The target is the cell division protein FtsQ/DivIB from Acidithiobacillus.

Target sequence: RSGQTRLTVNIKPYTPVARWLGGAGQMVDAQGKVFSVPPAQVPNGLPNLAGPADSGSQLLAQLAKFNSIVAPLGLKVVSLQEDQRGGWRCILNNQVRLLLGSEDVIPALKRWVAIAPQVKEYLVAGATMDLRYTNGFAVAMPSATTVNSQ

Starting minibinder: MSKTLYPGELEIFVGNGNGGPWILIVLPESLLSKKDKKIIKKLRKLMRKYAKKMSKAKSSEEKQRLKEEYDKKFEEIQKQ

Predicted starting complex, target first:
């Protein structure tokens, strides 16, 4: 407008698609790159990722796979973690936790989706479902108020 | 025809009679190997043992210890 000389800096910074649970204000962009923002600027509603260093893109890919598999139940992953031994776990938007382990993770999740409508009474907030075994699923219910007080 | 999981073929074992923390959902018997059937039998026994112990527990600390013991033994049996 005023005819001043201007250096155009391309400062389109990383667009966050997830939080990275390695430190306060850490985020992940669409390419899986981890970057930091001031903690007060962390957006709400993004999924949480945690994993080994430099695994952001691998976690995003797994997040997308898990989301596509659980979507028919009206669910999505709100937290996804890979431990240092390659073990996977996640939390769904109904606050159910899934332990998936390191082997045959996608088949295990698909088996769970197939049976989940029948075991809806166990899909409560805080429940943990252990999917690491091929013979079935273990459920740990949260410390719930017993309804069997009489 | 390939056999798939059907809703009515699941077995559900509850290890605490008052809705405690341990429930085992077992795949249909037709999908279980002989080894898996033995594992499930051992797990059912474990669940009954710890449900009894849990019903006698007097403190949240004892209940937490029992939960940790159960989880360890459960994992050991599953790895057989």
């Amino acid at each position: 407008r005023s005819g001043q000389t201007r250096l155009t800096v391309n400062i389109k910074p990383y667009t966050p698609v997830a939080r990275w649970l390695g430190g306060a204000g850490q985020m992940v962009d669409a390419q899986g790159k981890v970057f930091s923002v001031p903690p007060a600027q962390v957006p709400n509603g993004l999924p949480n990722l945690a994993g080994p260093a430099d695994s952001g893109s691998q976690l995003l890919a797994q997040l997308a796979k898990f989301n596509s598999i659980v979507a028919p139940l009206g669910l999505k992953v709100v937290s996804l973690q890979e431990d240092q031994r390659g073990g996977w776990r996640c939390i769904l938007n109904n606050q159910v936790r899934l332990l998936l382990g390191s082997e045959d993770v996608i088949p295990a999740l698909k088996r769970w989706v197939a049976i989940a409508p029948q075991v809806k009474e166990y899909l409560v907030a805080g429940a943990t479902m252990d999917l690491r075994y091929t013979n079935g699923f273990a459920v740990a219910m949260p410390s719930a108020t017993t309804v069997n007080s009489q | 025809m390939s056999k798939t999981l059907y809703p009515g073929e699941l077995e559900i074992f509850v290890g605490n009679g008052n809705g405690g923390p341990w429930i085992l959902i077992v795949l249909p018997e037709s999908l279980l190997s002989k080894k898996d059937k033995k594992i499930i039998k051992k797990l059912r026994k474990l669940m009954r043992k710890y449900a009894k112990k849990m019903s006698k527990a007097k403190s949240s600390e004892e209940k937490q210890r029992l939960k940790e013991e159960y989880d360890k033994k459960f994992e050991e049996i599953q790895k057989q």

All structures and binding changes described here are computational predictions, not measurements.

The first variant, P21K+L24W+I25V+L32N, is predicted to bind far worse than the starting design, which remains the baseline. In that design, binder I25 pairs its backbone with target F137 and packs against target V119, F137 and V139. Binder P21, L24 and L32 meet target M141, A138 and N135, respectively. The variant cannot be placed reliably on the target. Disturbed packing along the paired strands is a plausible cause, but no single mutation can be blamed.

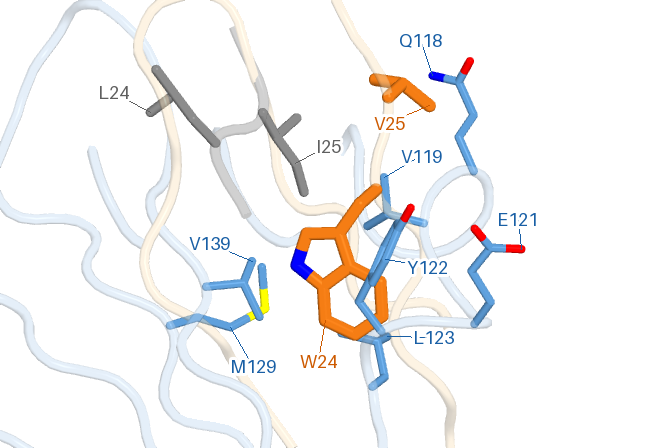
I25V and L24W, laid onto the baseline pose near target V119, Y122 and V139, with old side chains gray, new ones orange and target residues blue. The close-ups each come from a single predicted structure, whose polar contacts are dashed; a bond that most other predictions lack is treated as absent in the text.

With Y6R+G17N+F74A+Q78E, predicted affinity falls sharply. In the baseline, F74 and Q78 of the binder's second helix rest against target Y133, and Q78 hydrogen-bonds to target N135. Binder Y6 and G17 contribute little contact. No dependable complex emerges, perhaps because alanine removes the aromatic ring and glutamate replaces an amide with a charge.

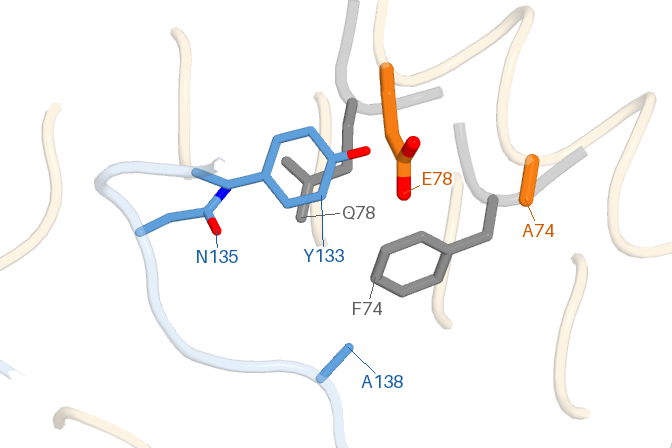
Q78E and F74A, laid onto the baseline pose beside target Y133, N135 and A138.

M1Q+L5F+P21Q+S60Q is predicted to bind better and becomes the baseline. Binder position 5 loses its packing against target I115, and position 21 exchanges a backbone hydrogen bond with target M141 for glancing contacts. Positions 1 and 60 make no lasting contact before or after. These contacts do not explain the gain.

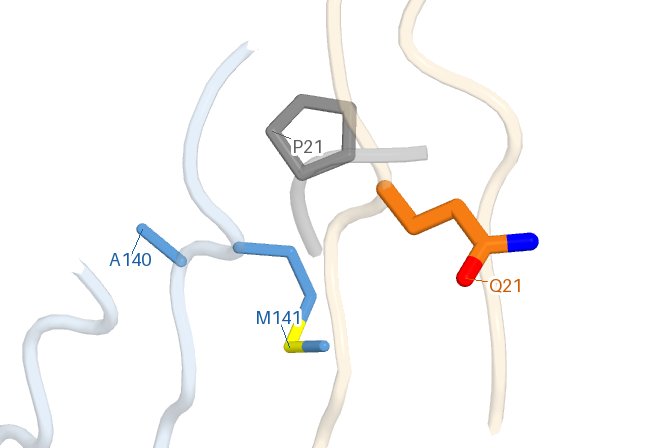
P21Q beside target A140 and M141.

I12V lowers predicted affinity and is not kept. I12, on the binder's first strand, packs against target Y122, whereas valine, one carbon smaller, only grazes it. Binder I25 gains contact with that ring, but other packing is lost, including binder I23 against target V139. Isoleucine's extra reach appears useful.

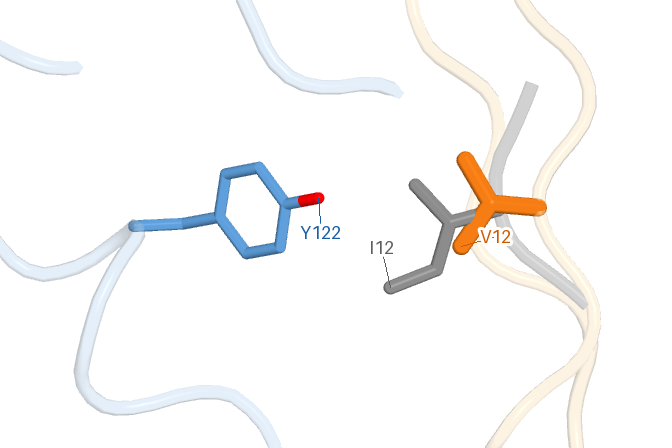
I12V beside target Y122.

Predicted affinity rises with L10A, which joins the baseline. This binder loop residue gives up packing against target I115 and Q118 and instead hydrogen-bonds to Q118 through its backbone. Binder P7 and L27 now reach target I115, and L27 also meets target G136. The smaller side chain may let the surrounding loops settle closer to the target's helix.

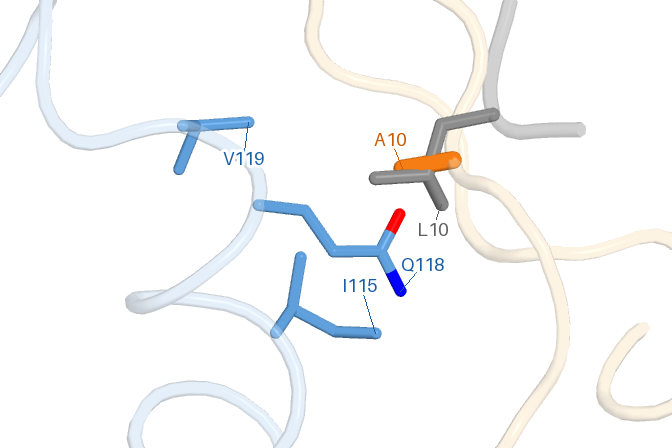
L10A with target I115, Q118 and V119.

L24R+L31Y is predicted to bind much worse and is discarded. Binder L24, on the second strand, only brushes target F137 and A138, while the binder's loop residue L31 has no stable contact. The variant has no trustworthy pose, and such sparse baseline contacts leave the loss unexplained.

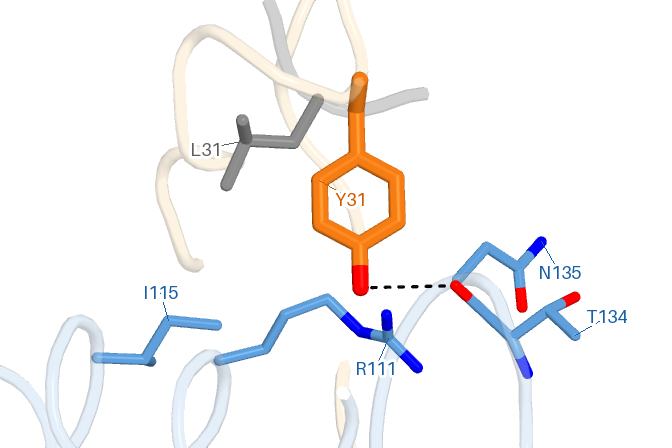
L31Y with target R111, I115, T134 and N135.

D36E brings a steep fall in predicted affinity, so aspartate stays. D36, in the binder's first helix, lies against target N135. Glutamate preserves the charge, yet the binder's placement becomes uncertain, suggesting that there is little room for an extra methylene beside this target loop.

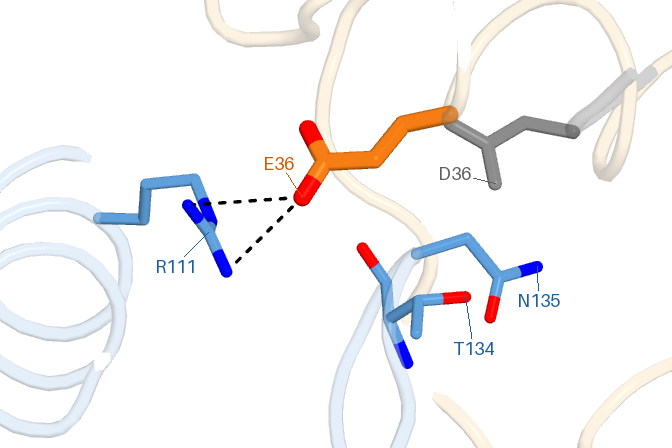
D36E near target R111, T134 and N135.

For Q1L+F13R+Q21P+I40V, predicted binding is far worse, and the baseline stands. Of the binder residues replaced, only I40 packs firmly on the target, at N135, while Q21 skims target M141. The variant yields no reliable complex. Shortening I40 could loosen that packing, or arginine could unsettle the binder's first strand, but the effects cannot be separated.

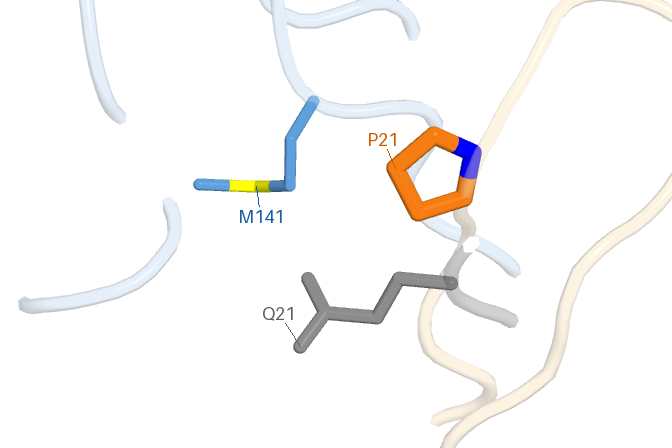
Q21P beside target M141.

I12Y sharply reduces predicted affinity and is rejected. Binder I12 sits against target Y122, and with tyrosine in its place no convincing pose is found. Taken with I12V, this suggests a site sensitive to size, where valine is too short and tyrosine too bulky.

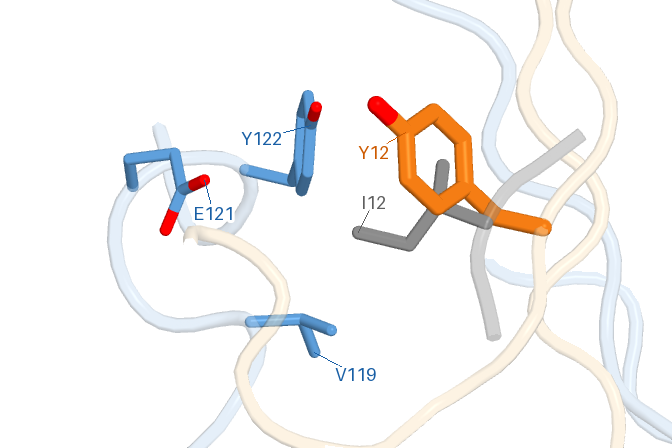
I12Y with target V119, E121 and Y122.

E9Y is also predicted to bind far worse and is set aside. The binder's loop residue E9 makes only marginal contact with target Q118. Exchanging its charge for an aromatic ring leaves the pose uncertain, for reasons that this contact does not reveal.

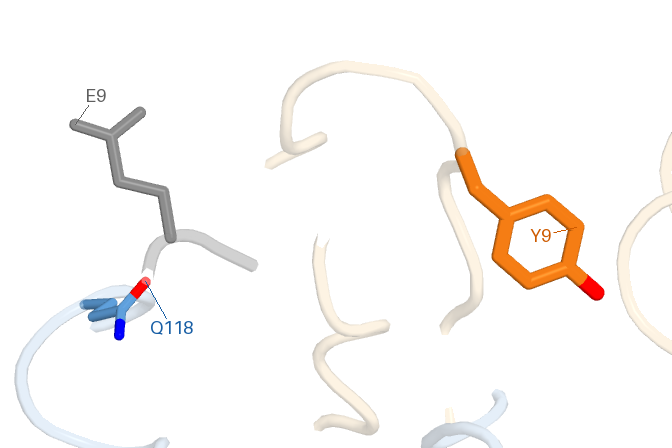
E9Y, laid onto the baseline pose near target Q118.

Predicted affinity drops steeply with Y6S+Q78N, and neither mutation is retained. Binder Y6 only grazes target Q118, whereas binder Q78 packs against target Y133 and hydrogen-bonds to target N135. Asparagine keeps the amide but may be too short to do the same work. With paired mutations and no dependable pose, that remains an inference.

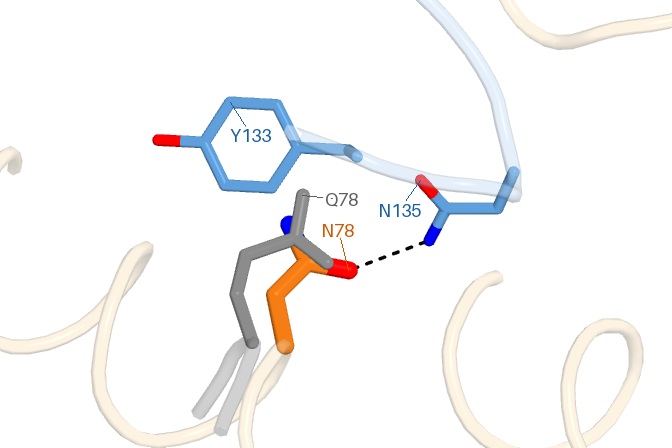
Q78N beside target Y133 and N135.

Y6F leaves predicted affinity essentially unchanged, and the baseline keeps tyrosine. Without the hydroxyl, this binder residue loses its faint contact with target Q118, while binder I12 gains packing against target V119. The hydroxyl appears dispensable.

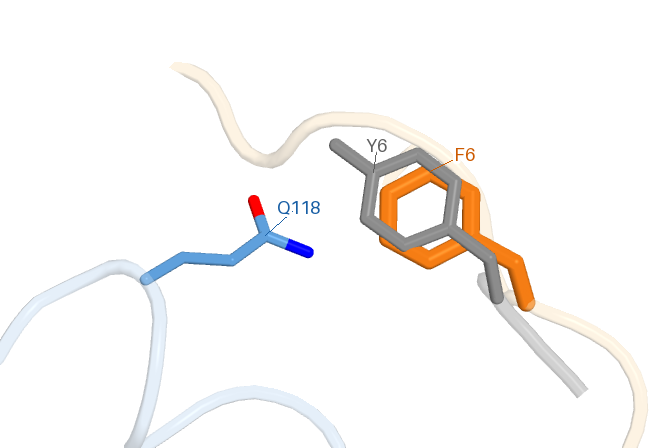
Y6F near target Q118.

With L32Y, the binder is predicted to bind much worse, so leucine remains. Binder L32 packs from a loop against target N135, and the variant cannot be positioned with confidence. A rigid, larger ring may not fit where binder D36 and I40 also gather around that asparagine.

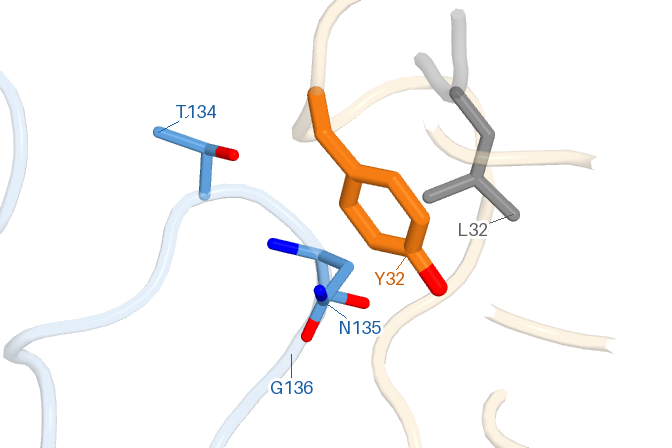
L32Y, laid onto the baseline pose beside target T134, N135 and G136.

P7I+E75Q causes a large fall in predicted affinity and is dropped. Binder E75 forms a salt bridge with target R132 and both hydrogen-bonds to and packs against target Y133. Neutral glutamine scarcely reaches either, although it removes a like-charge pairing with target D130. Meanwhile, binder position 7 shifts from target I115 to Q118, and binder G8 and A10 lose their backbone hydrogen bonds to Q118. Either mutation could account for the fall.

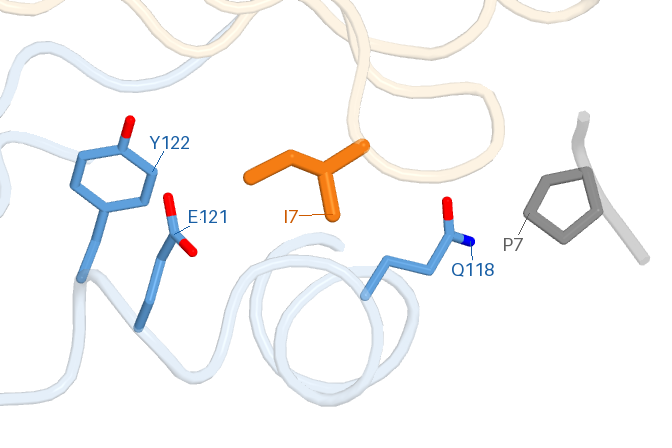
P7I near target Q118, E121 and Y122, with the baseline binder laid onto the variant's pose.

I25E+L27A is predicted to bind far worse and is not adopted. Between them, binder I25 and L27 cover target I115, V119, F137 and V139, while their backbones pair with target F137 and N135. The variant has no credible pose. Placing a carboxylate on this hydrophobic patch while trimming a leucine probably removes much of the benefit of burying it.

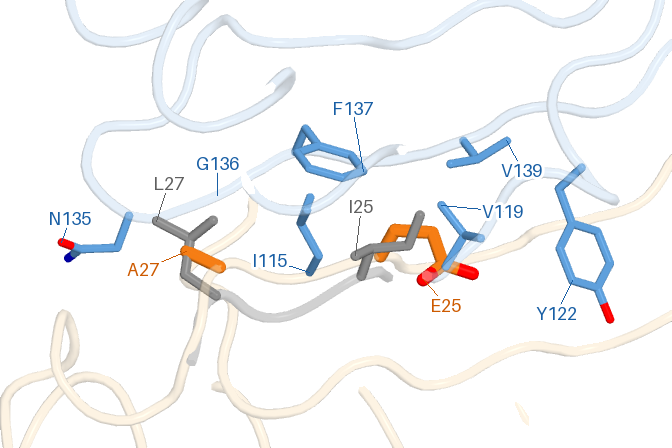
I25E and L27A with target I115, V119, N135, F137 and V139.

L27F lowers predicted affinity greatly, leaving the baseline as it is. The new ring keeps the leucine's contacts and adds target R111 and T134. However, binder P7 leaves target I115, and binder G8 loses its backbone hydrogen bond to target Q118. The added bulk may displace that loop, so broader contact at one position need not improve the whole interface.

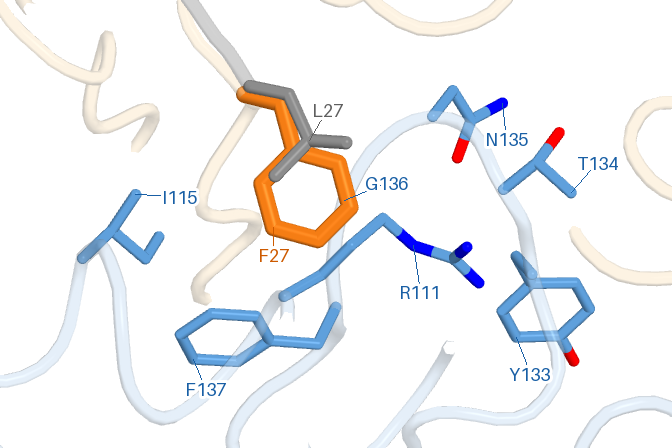
L27F among target R111, I115, T134, N135 and F137.

For G8K, predicted binding is much worse, and glycine is retained. The backbone of binder G8 hydrogen-bonds to target Q118, whereas lysine makes no persistent contact. Glycine can adopt backbone angles unfavorable to other residues, and the loop may need that freedom to reach Q118.

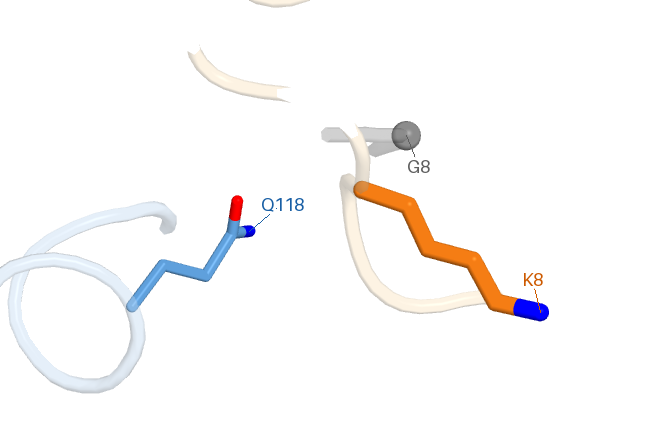
G8K near target Q118.

Y6E+G20I raises predicted affinity and becomes the baseline. Binder position 6 loses its light touch on target Q118, and position 20, on the second strand, has no stable target contact in either form. Binder I12 gains packing against target V119, while binder P7 loses target I115. Isoleucine favors strands more than glycine does and might steady the binder, but the contacts offer no clear explanation, and neither mutation is tested alone.

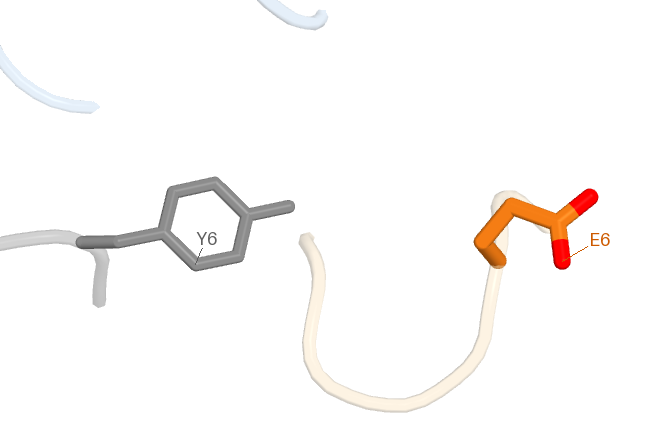
Y6E, with the baseline binder laid onto the variant's pose and no target residue close enough to draw.

This is the best design overall. It carries M1Q+L5F+Y6E+L10A+G20I+P21Q+S60Q, has a confidently modelled interface, and is predicted to bind far better than the starting design.

Final sequence: QSKTFEPGEAEIFVGNGNGIQWILIVLPESLLSKKDKKIIKKLRKLMRKYAKKMSKAKSQEEKQRLKEEYDKKFEEIQKQ

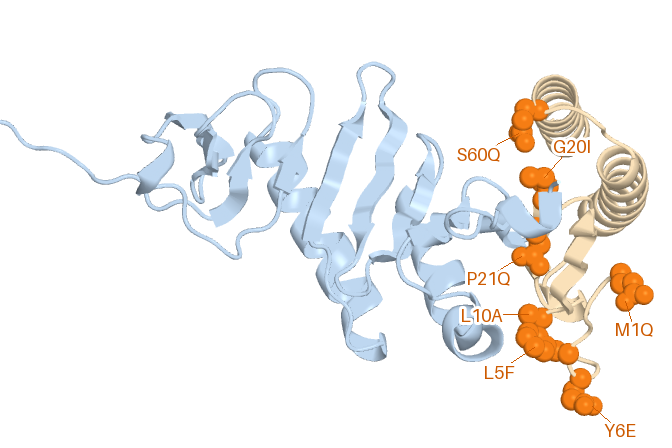
The final complex, with the target pale blue, the binder pale orange and side chains that differ from the start as orange spheres.

For this target, the predictions favor a binder strand that pairs with the target backbone at N135, F137 and V139 and covers the adjoining hydrophobic surface with aliphatic side chains. Binder I23, I25 and L27 do this, supported by I12 against target V119 and Y122. Beside the target's helix, they favor small loop residues, binder G8 and A10, whose backbones hydrogen-bond to target Q118.

At the target loop from R132 to N135, the favored design combines packing with polar groups of suitable length. Binder L32, D36 and I40 surround target N135, and binder F74 rests on target Y133. Binder E75 supplies an acid for target R132, and binder Q78 an amide for target N135, although these two were changed only alongside other residues.

The predictions argue against aromatic replacements at binder positions 9, 12, 27 and 32, shortening I12, lengthening D36 and putting lysine at position 8. Charge at position 25 is probably also best avoided. The predicted gains come from trimming L10 and altering peripheral positions while keeping the central side chains intact.